Researcher: The target is the peptide methionine sulfoxide reductase MsrB: MAPKIQKTEAEWKQQLTDEQFRITRKKGTERAFTGAYHDNKAPGTYRCVCCGTPLFSAETKYESGTGWPSFWAPLSESAIRYESDNSFFMRRVEVLCAACDAHLGHVFEDGPRPTGQRYCLNSAALTFEPVAE

The starting minibinder, 71 residues long, is: DAAYRRRIRRLRLEFLRELRALLARQKDPEIRQKLLDLISYQEGMVNQPAPDEEELRENQRKNIEYFRARQ

Predicted structure:
């Protein structure tokens, strides 16, 4: 098990934009169709904006029509962890970065083959590293 | 079918209008942020199907009651 990355809220606030902080540390939701990656089709790796841990590959990204970047699988199951989320009278499963507990978004079971899963994430929780030429 | 999809879209748009009206009247910053998060989510869902229309209506009703009670 990799060690956790721990920082105070003040330390995260200094490192992150206000929107990144609100989303990753306060469990906010970015507005649909406004994030940097909902329509990004370039090959590469999506990393946690907070700690840099690689989380998702463009190879599992797909168009869901929801206005948020969507993936059918993480890079590894150890990169993320899950919590129940009953907010707004919905039963959802929250997806977090396993290394630093950043809120990334939610996972749903209405995704495509092979997994049937849709990881629906906030662009503001991610950075994108394109494949080197 | 197309009629069902149009009906669901109409229900989702009506819910958004109601949530925005509640936001306009809300002064508590914590509750305002919850409303903004729900509105953001619902904006992404406008064109998505719903597997059960009655469950959608019930979720909408519970949220409206919750936020009205805290206005």

Where does it sit?

Modeller: Its second and third helices and the loop between them meet mostly target loops, including hydrophobic F88, F89 and M90, with the target's R22 and R31 offering positive charge. All structures and binding changes here are computer predictions, not measurements. Mutations are in the binder, and the partners I name are the target's unless I say otherwise.

Researcher: Take Y41I, Q48M and K62L. In the second helix, Y41 rests on M90. Loop residue Q48 touches T66 and hydrogen-bonds to G65's backbone, and K62, in the third helix, lies against F89.

Modeller: Computed binding goes up, making this mutant the reference, our basis for comparison. I41 reaches both F88 and M90, L62 stays on F89, and M48 only grazes the target. Nonpolar side chains probably suit the hydrophobic patch, though no mutation is isolated.

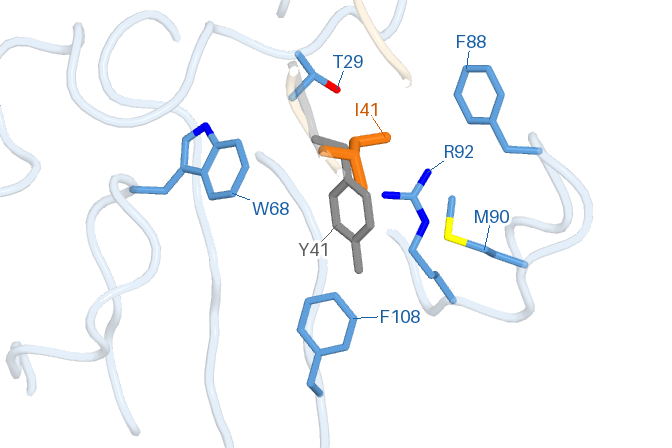
Y41I near target F88 and M90, with the old side chain gray, the new one orange and target residues blue. Each close-up shows one of several predicted models, with close polar atoms joined by dashes; the text counts only contacts that most of the models share.

Researcher: What about L38M, E43S and L62Y? L38 touches F88, E43 forms a salt bridge with R31, and L62 contacts F89.

Modeller: The mutant is predicted to bind much more weakly, with no reliable placement on the target. Serine cannot replace the charge pairing, which may contribute.

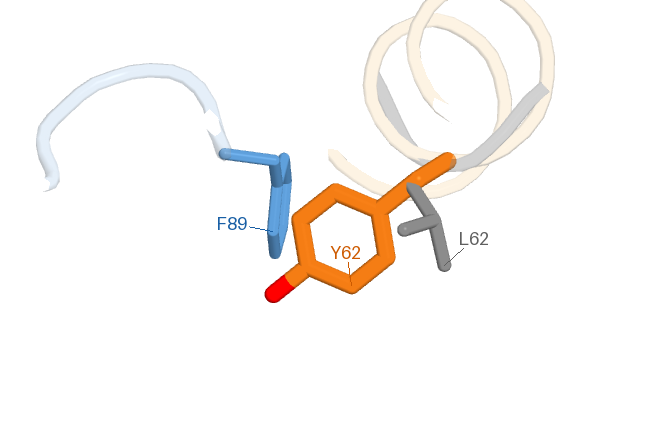
L62Y beside target F89, overlaid on the earlier pose.

Researcher: And L38I with L62Q, changing the leucines on F88 and F89?

Modeller: Computed binding goes down. Both contacts persist, but binder D37 no longer rests on T29. Branched isoleucine may fit less well, or polar glutamine may suit the aromatic ring less.

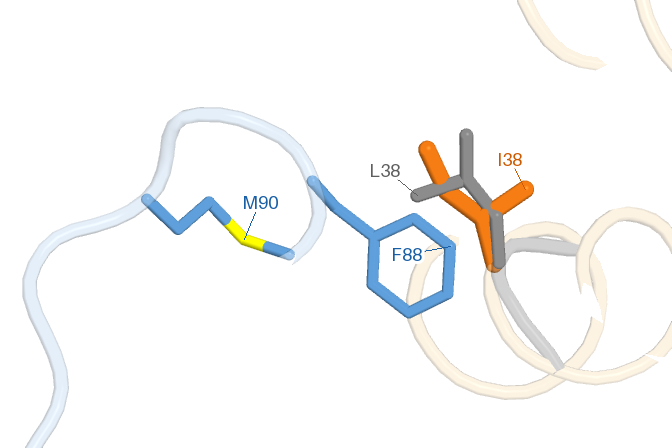
L38I beside target F88 and M90.

Researcher: L62A and Y66L shrink two third-helix residues that lie against F89. What happens?

Modeller: Weaker binding is predicted. Both still reach F89, while binder D37 loses contact with F88. The smaller side chains probably cover less of the ring.

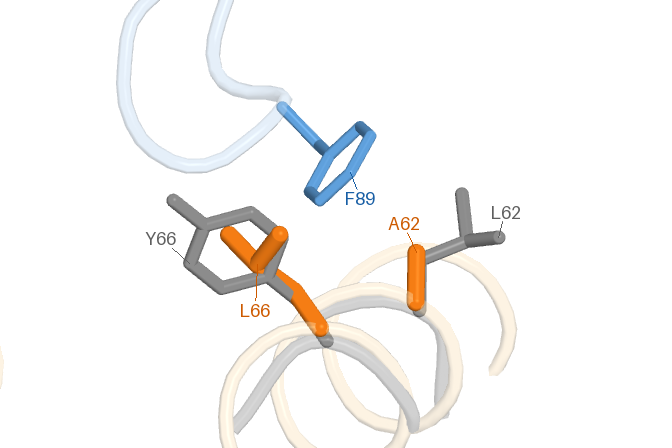
L62A and Y66L around target F89.

Researcher: How about E43A and L62F, at the R31 salt bridge and the F89 contact?

Modeller: Computed binding drops sharply. F62 still meets F89, but A43 has no lasting partner. The missing salt bridge is a plausible cause, although the bulkier ring could also matter.

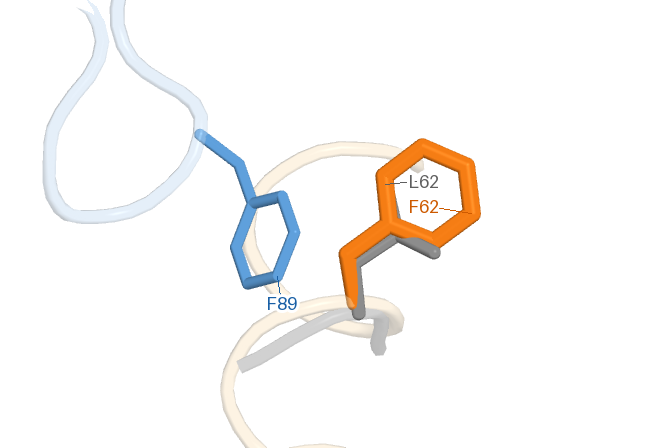
L62F next to target F89.

Researcher: Consider S40G, E43K and E55M. S40 skims T29 through A32 and W68, E43 pairs with R31, and third-helix E55 has no steady partner.

Modeller: This mutant is predicted to bind far more weakly, and its position is uncertain. Lysine would put positive charge near R31, and glycine may loosen the helix.

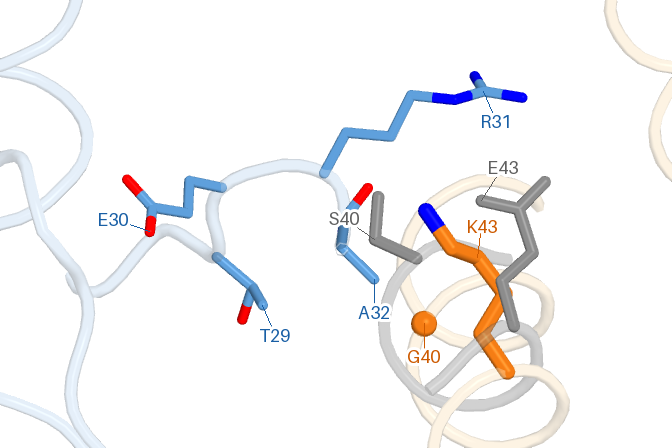
S40G and E43K near target T29, E30, R31 and A32, overlaid on the earlier pose.

Researcher: What of K34L and N63Y? K34, in the second helix, brushes F88. N63, in the third, hydrogen-bonds to F88's backbone and nestles against F88 and F89.

Modeller: Computed binding falls steeply, leaving no dependable pose. Tyrosine may be too large for a place where a compact amide reaches the backbone.

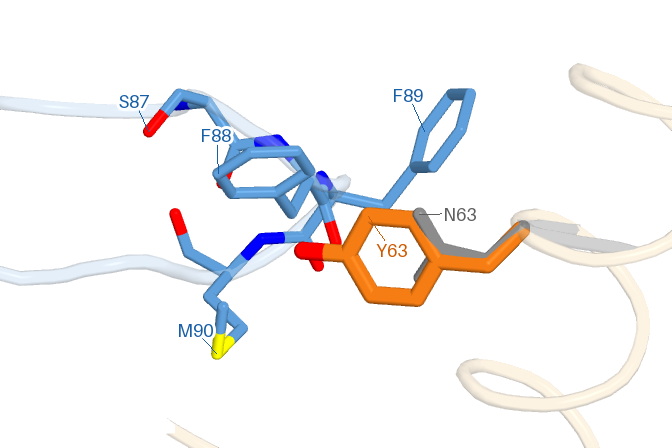
N63Y beside target F88 and F89, overlaid on the earlier pose.

Researcher: Now Q33I, D37H and F67L. In the second helix, Q33 leans on R22, while D37 forms a salt bridge with it and touches T29 and F88. Third-helix F67 contacts F88.

Modeller: Much weaker binding is predicted, without a trustworthy arrangement. Both R22 partners change, and losing the negative charge is one likely cost.

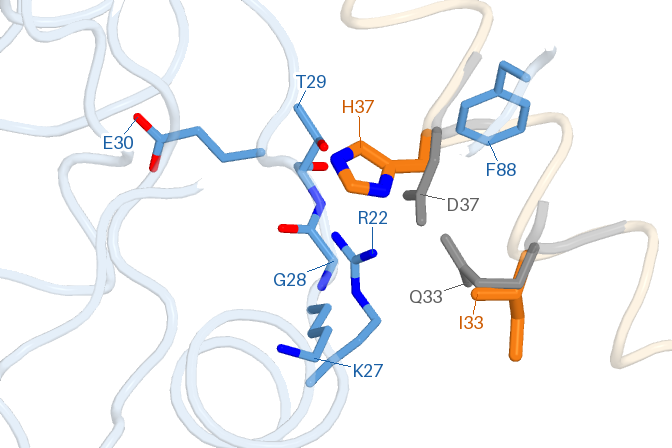
D37H and Q33I near target R22, T29 and F88, overlaid on the earlier pose.

Researcher: What do M45E and N59S do? Second-helix M45 has no steady contact, and third-helix N59 hydrogen-bonds to the backbones of F88 and F89.

Modeller: Computed binding goes up, and this becomes the reference. S59 keeps the F89 bond, and E45 just grazes F108. Elsewhere, binder S40 gains hydrogen bonds to the backbones of E30 and A32, and M48 settles onto T66. The gain may come from better seating overall.

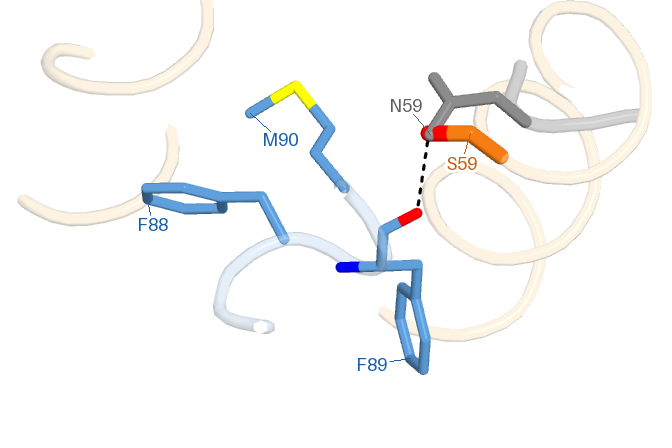
N59S beside target F88, F89 and M90.

Researcher: And L62F, N63L and F67E? L62 touches F89, N63 contacts both phenylalanines and bonds to F88's backbone, and F67 now only brushes F88.

Modeller: Computed binding goes down a long way, with no convincing pose. Leucine cannot make asparagine's hydrogen bond, and glutamate may be unwelcome beside an aromatic ring.

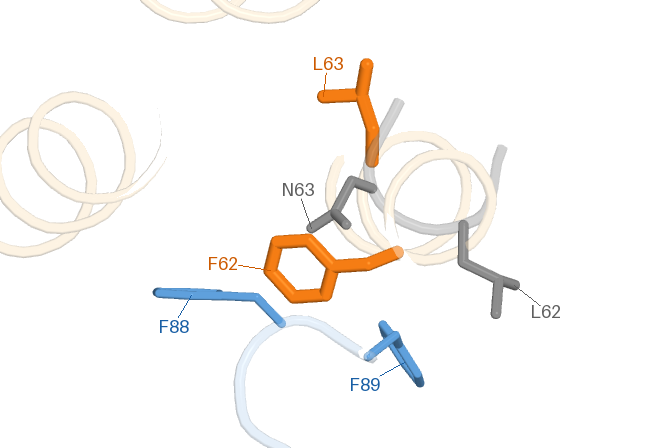
N63L and L62F by target F88 and F89.

Researcher: Take K34E, N47Y and S59G. K34 grazes F88, loop residue N47 has no steady partner, and S59 bonds to F89's backbone.

Modeller: The mutant is predicted to bind more weakly. E34 still grazes F88, Y47 finds no partner, and G59 only brushes F89. Losing serine's hydroxyl, or glycine's flexibility within a helix, could explain it.

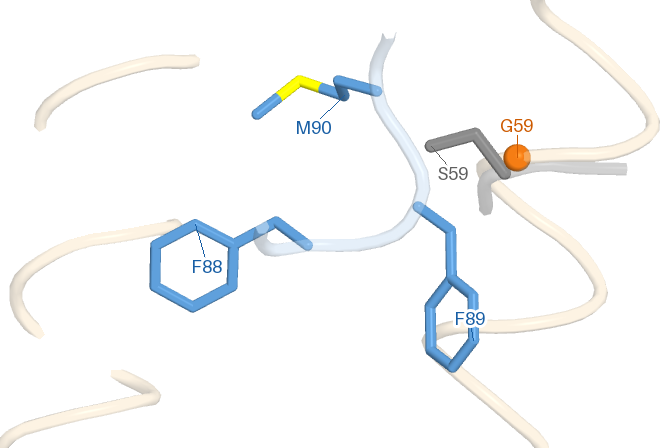
S59G near target F88, F89 and M90.

Researcher: What about K34E with L56V? K34 has that light F88 contact, and third-helix L56 has no steady one.

Modeller: Tighter binding is predicted, so this is the new reference. E34 still skims F88 and V56 stays clear, so their contacts don't explain the gain. It does suggest that the previous loss comes from S59G or N47Y rather than K34E.

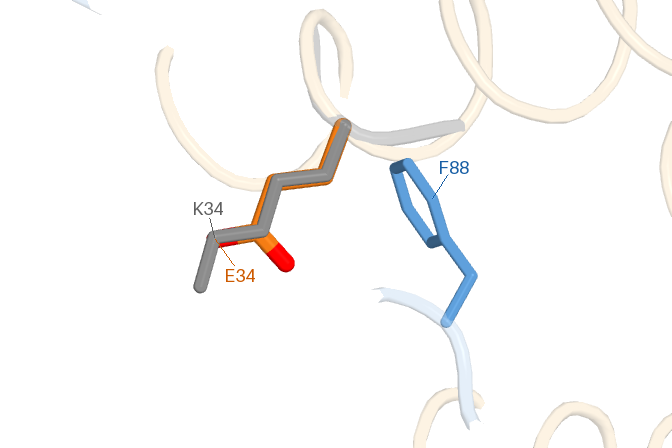
K34E beside target F88.

Researcher: Consider D37N, L38V and S59N. D37 pairs with R22, bonds to T29's backbone and touches T29 and F88. L38 rests on F88, and S59 now bonds to both phenylalanine backbones.

Modeller: Computed binding goes down markedly. The backbone bonds at 37 and 59 survive, and V38 still meets F88, but neutral N37 loses the salt bridge. Binder S40 loses its backbone bonds, binder E45 loses a salt bridge it makes with R118 in the reference, and binder R20 comes near the like-charged R31. The charge at 37 may help seat the whole helix.

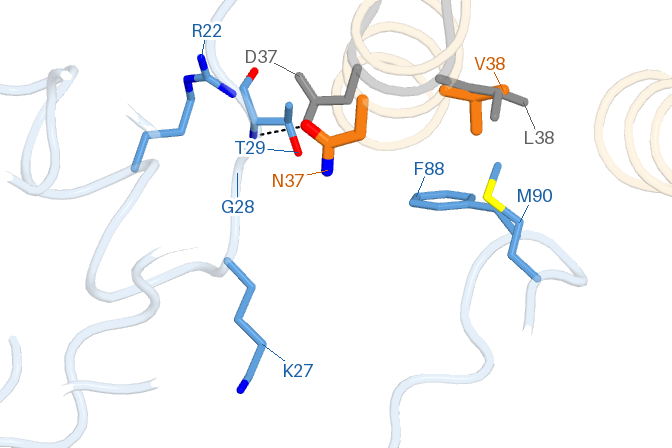
D37N and L38V near target R22, T29 and F88.

Researcher: How about D37E, G44A and E45D? D37 holds R22 and T29, and second-helix G44 skims A32, G65, T66 and W68. E45 pairs with R118, close to the like-charged D110.

Modeller: Binding is predicted to be far weaker. E37 keeps only the F88 contact, A44 presses on T66 and W68, and D45 hardly reaches R118. Both salt bridges vanish with the charges unchanged, suggesting that length matters, or that alanine's methyl displaces the helix.

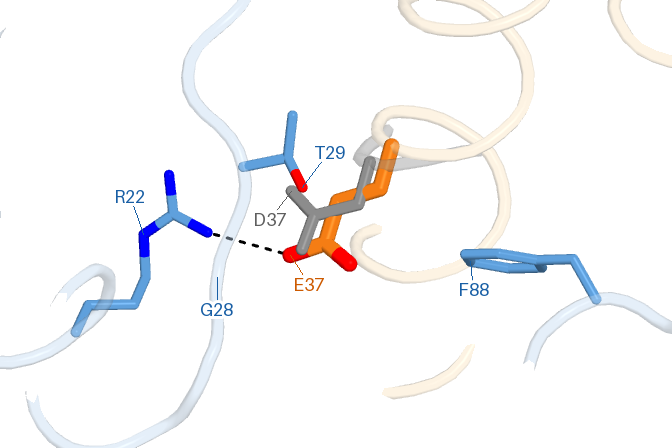
D37E near target R22, T29 and F88.

Researcher: And A2R, M48A and N63A? First-helix A2 has no steady contact, M48 lies on T66 and R118, and N63 has its F88 backbone bond and both phenylalanine contacts.

Modeller: Computed binding falls substantially. R2 finds no partner, and both alanines barely reach their old ones. Binder G44 gains a backbone bond to G67 and E45 meets W68, but binder Q33 leaves R22 and D37 leaves T29. Trimming two contact residues probably lets the binder shift.

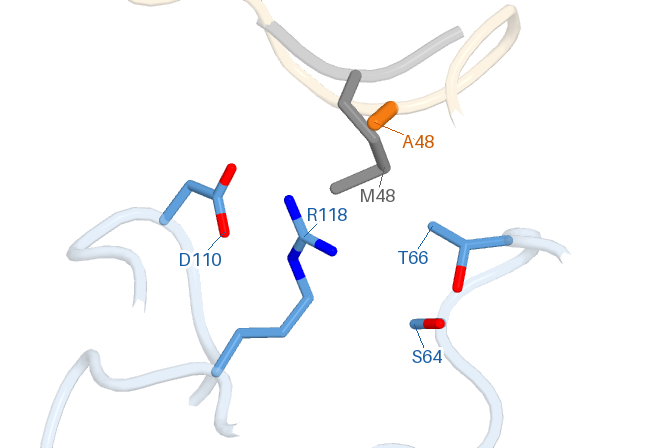
M48A near target T66, D110 and R118.

Researcher: What happens with G44W, M48K and P49Y? G44 sits close to T66 and W68, M48 contacts T66 and R118, and loop residue P49 touches D110.

Modeller: The mutant is predicted to bind much more weakly and has no well-defined pose. Tryptophan probably lacks room, and lysine may repel R118.

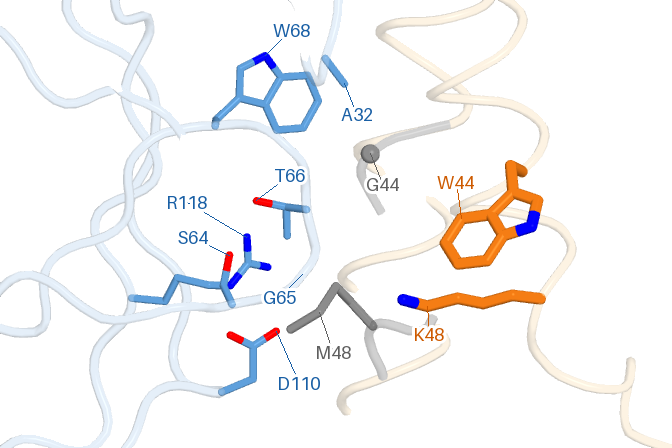
M48K and G44W near target T66, W68 and R118, overlaid on the earlier pose.

Researcher: Take P49K, L62A and N63M. P49 touches D110, L62 rests on F89, and N63 bonds to F88's backbone.

Modeller: Computed binding goes down sharply, and the placement is unreliable. Like the other replacements at 63, methionine lacks asparagine's amide, a plausible cause, though each comes with other mutations.

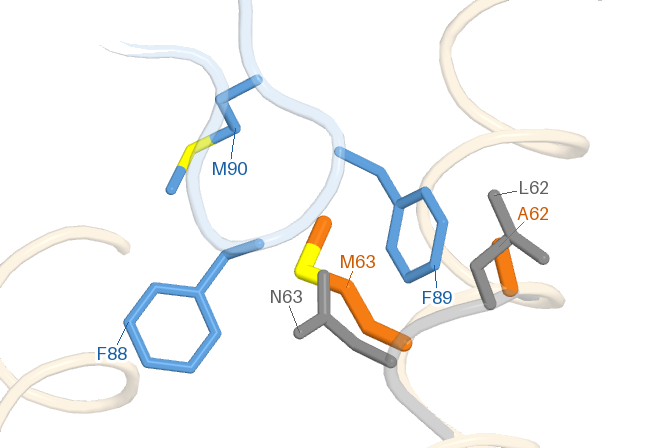
N63M and L62A by target F88, F89 and M90.

Researcher: Which design is best overall?

Modeller: The one carrying K34E, Y41I, M45E, Q48M, L56V, N59S and K62L. It is predicted to bind far more tightly than the start, with a confidently modelled interface: DAAYRRRIRRLRLEFLRELRALLARQKDPEIRQELLDLISIQEGEVNMPAPDEEEVRESQRLNIEYFRARQ

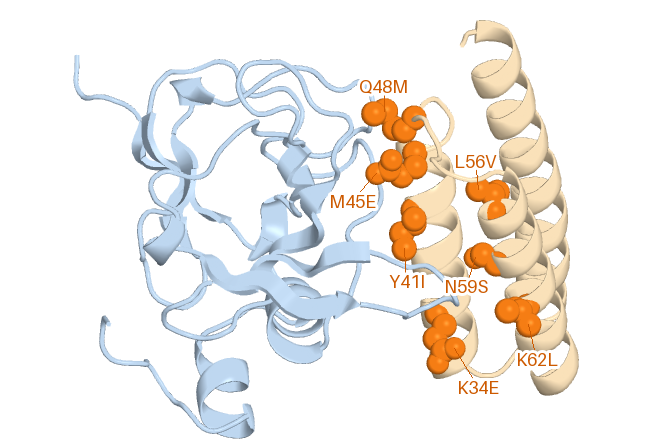
The final complex, with the target pale blue, the binder pale orange and side chains that differ from the start as orange spheres.

Researcher: What does this target want from a binder?

Modeller: The predictions favor hydrophobic cover for the target's F88, F89 and M90 from binder L38, I41, L62 and Y66, with compact polar S59 and N63 bonding to that loop's backbone. They favor aspartate at 37 for R22 and glutamate at 45 for R118, plus S40 for the backbones of E30 and A32, and M48 against T66 and R118. Glutamate at 43 looks worth keeping, although its R31 salt bridge is not among the final contacts.

They disfavor removing or resizing those acids, adding bulk at 44, replacing N63 and shrinking the cover on F89. Since the mutations come in groups, each single-position preference remains an inference.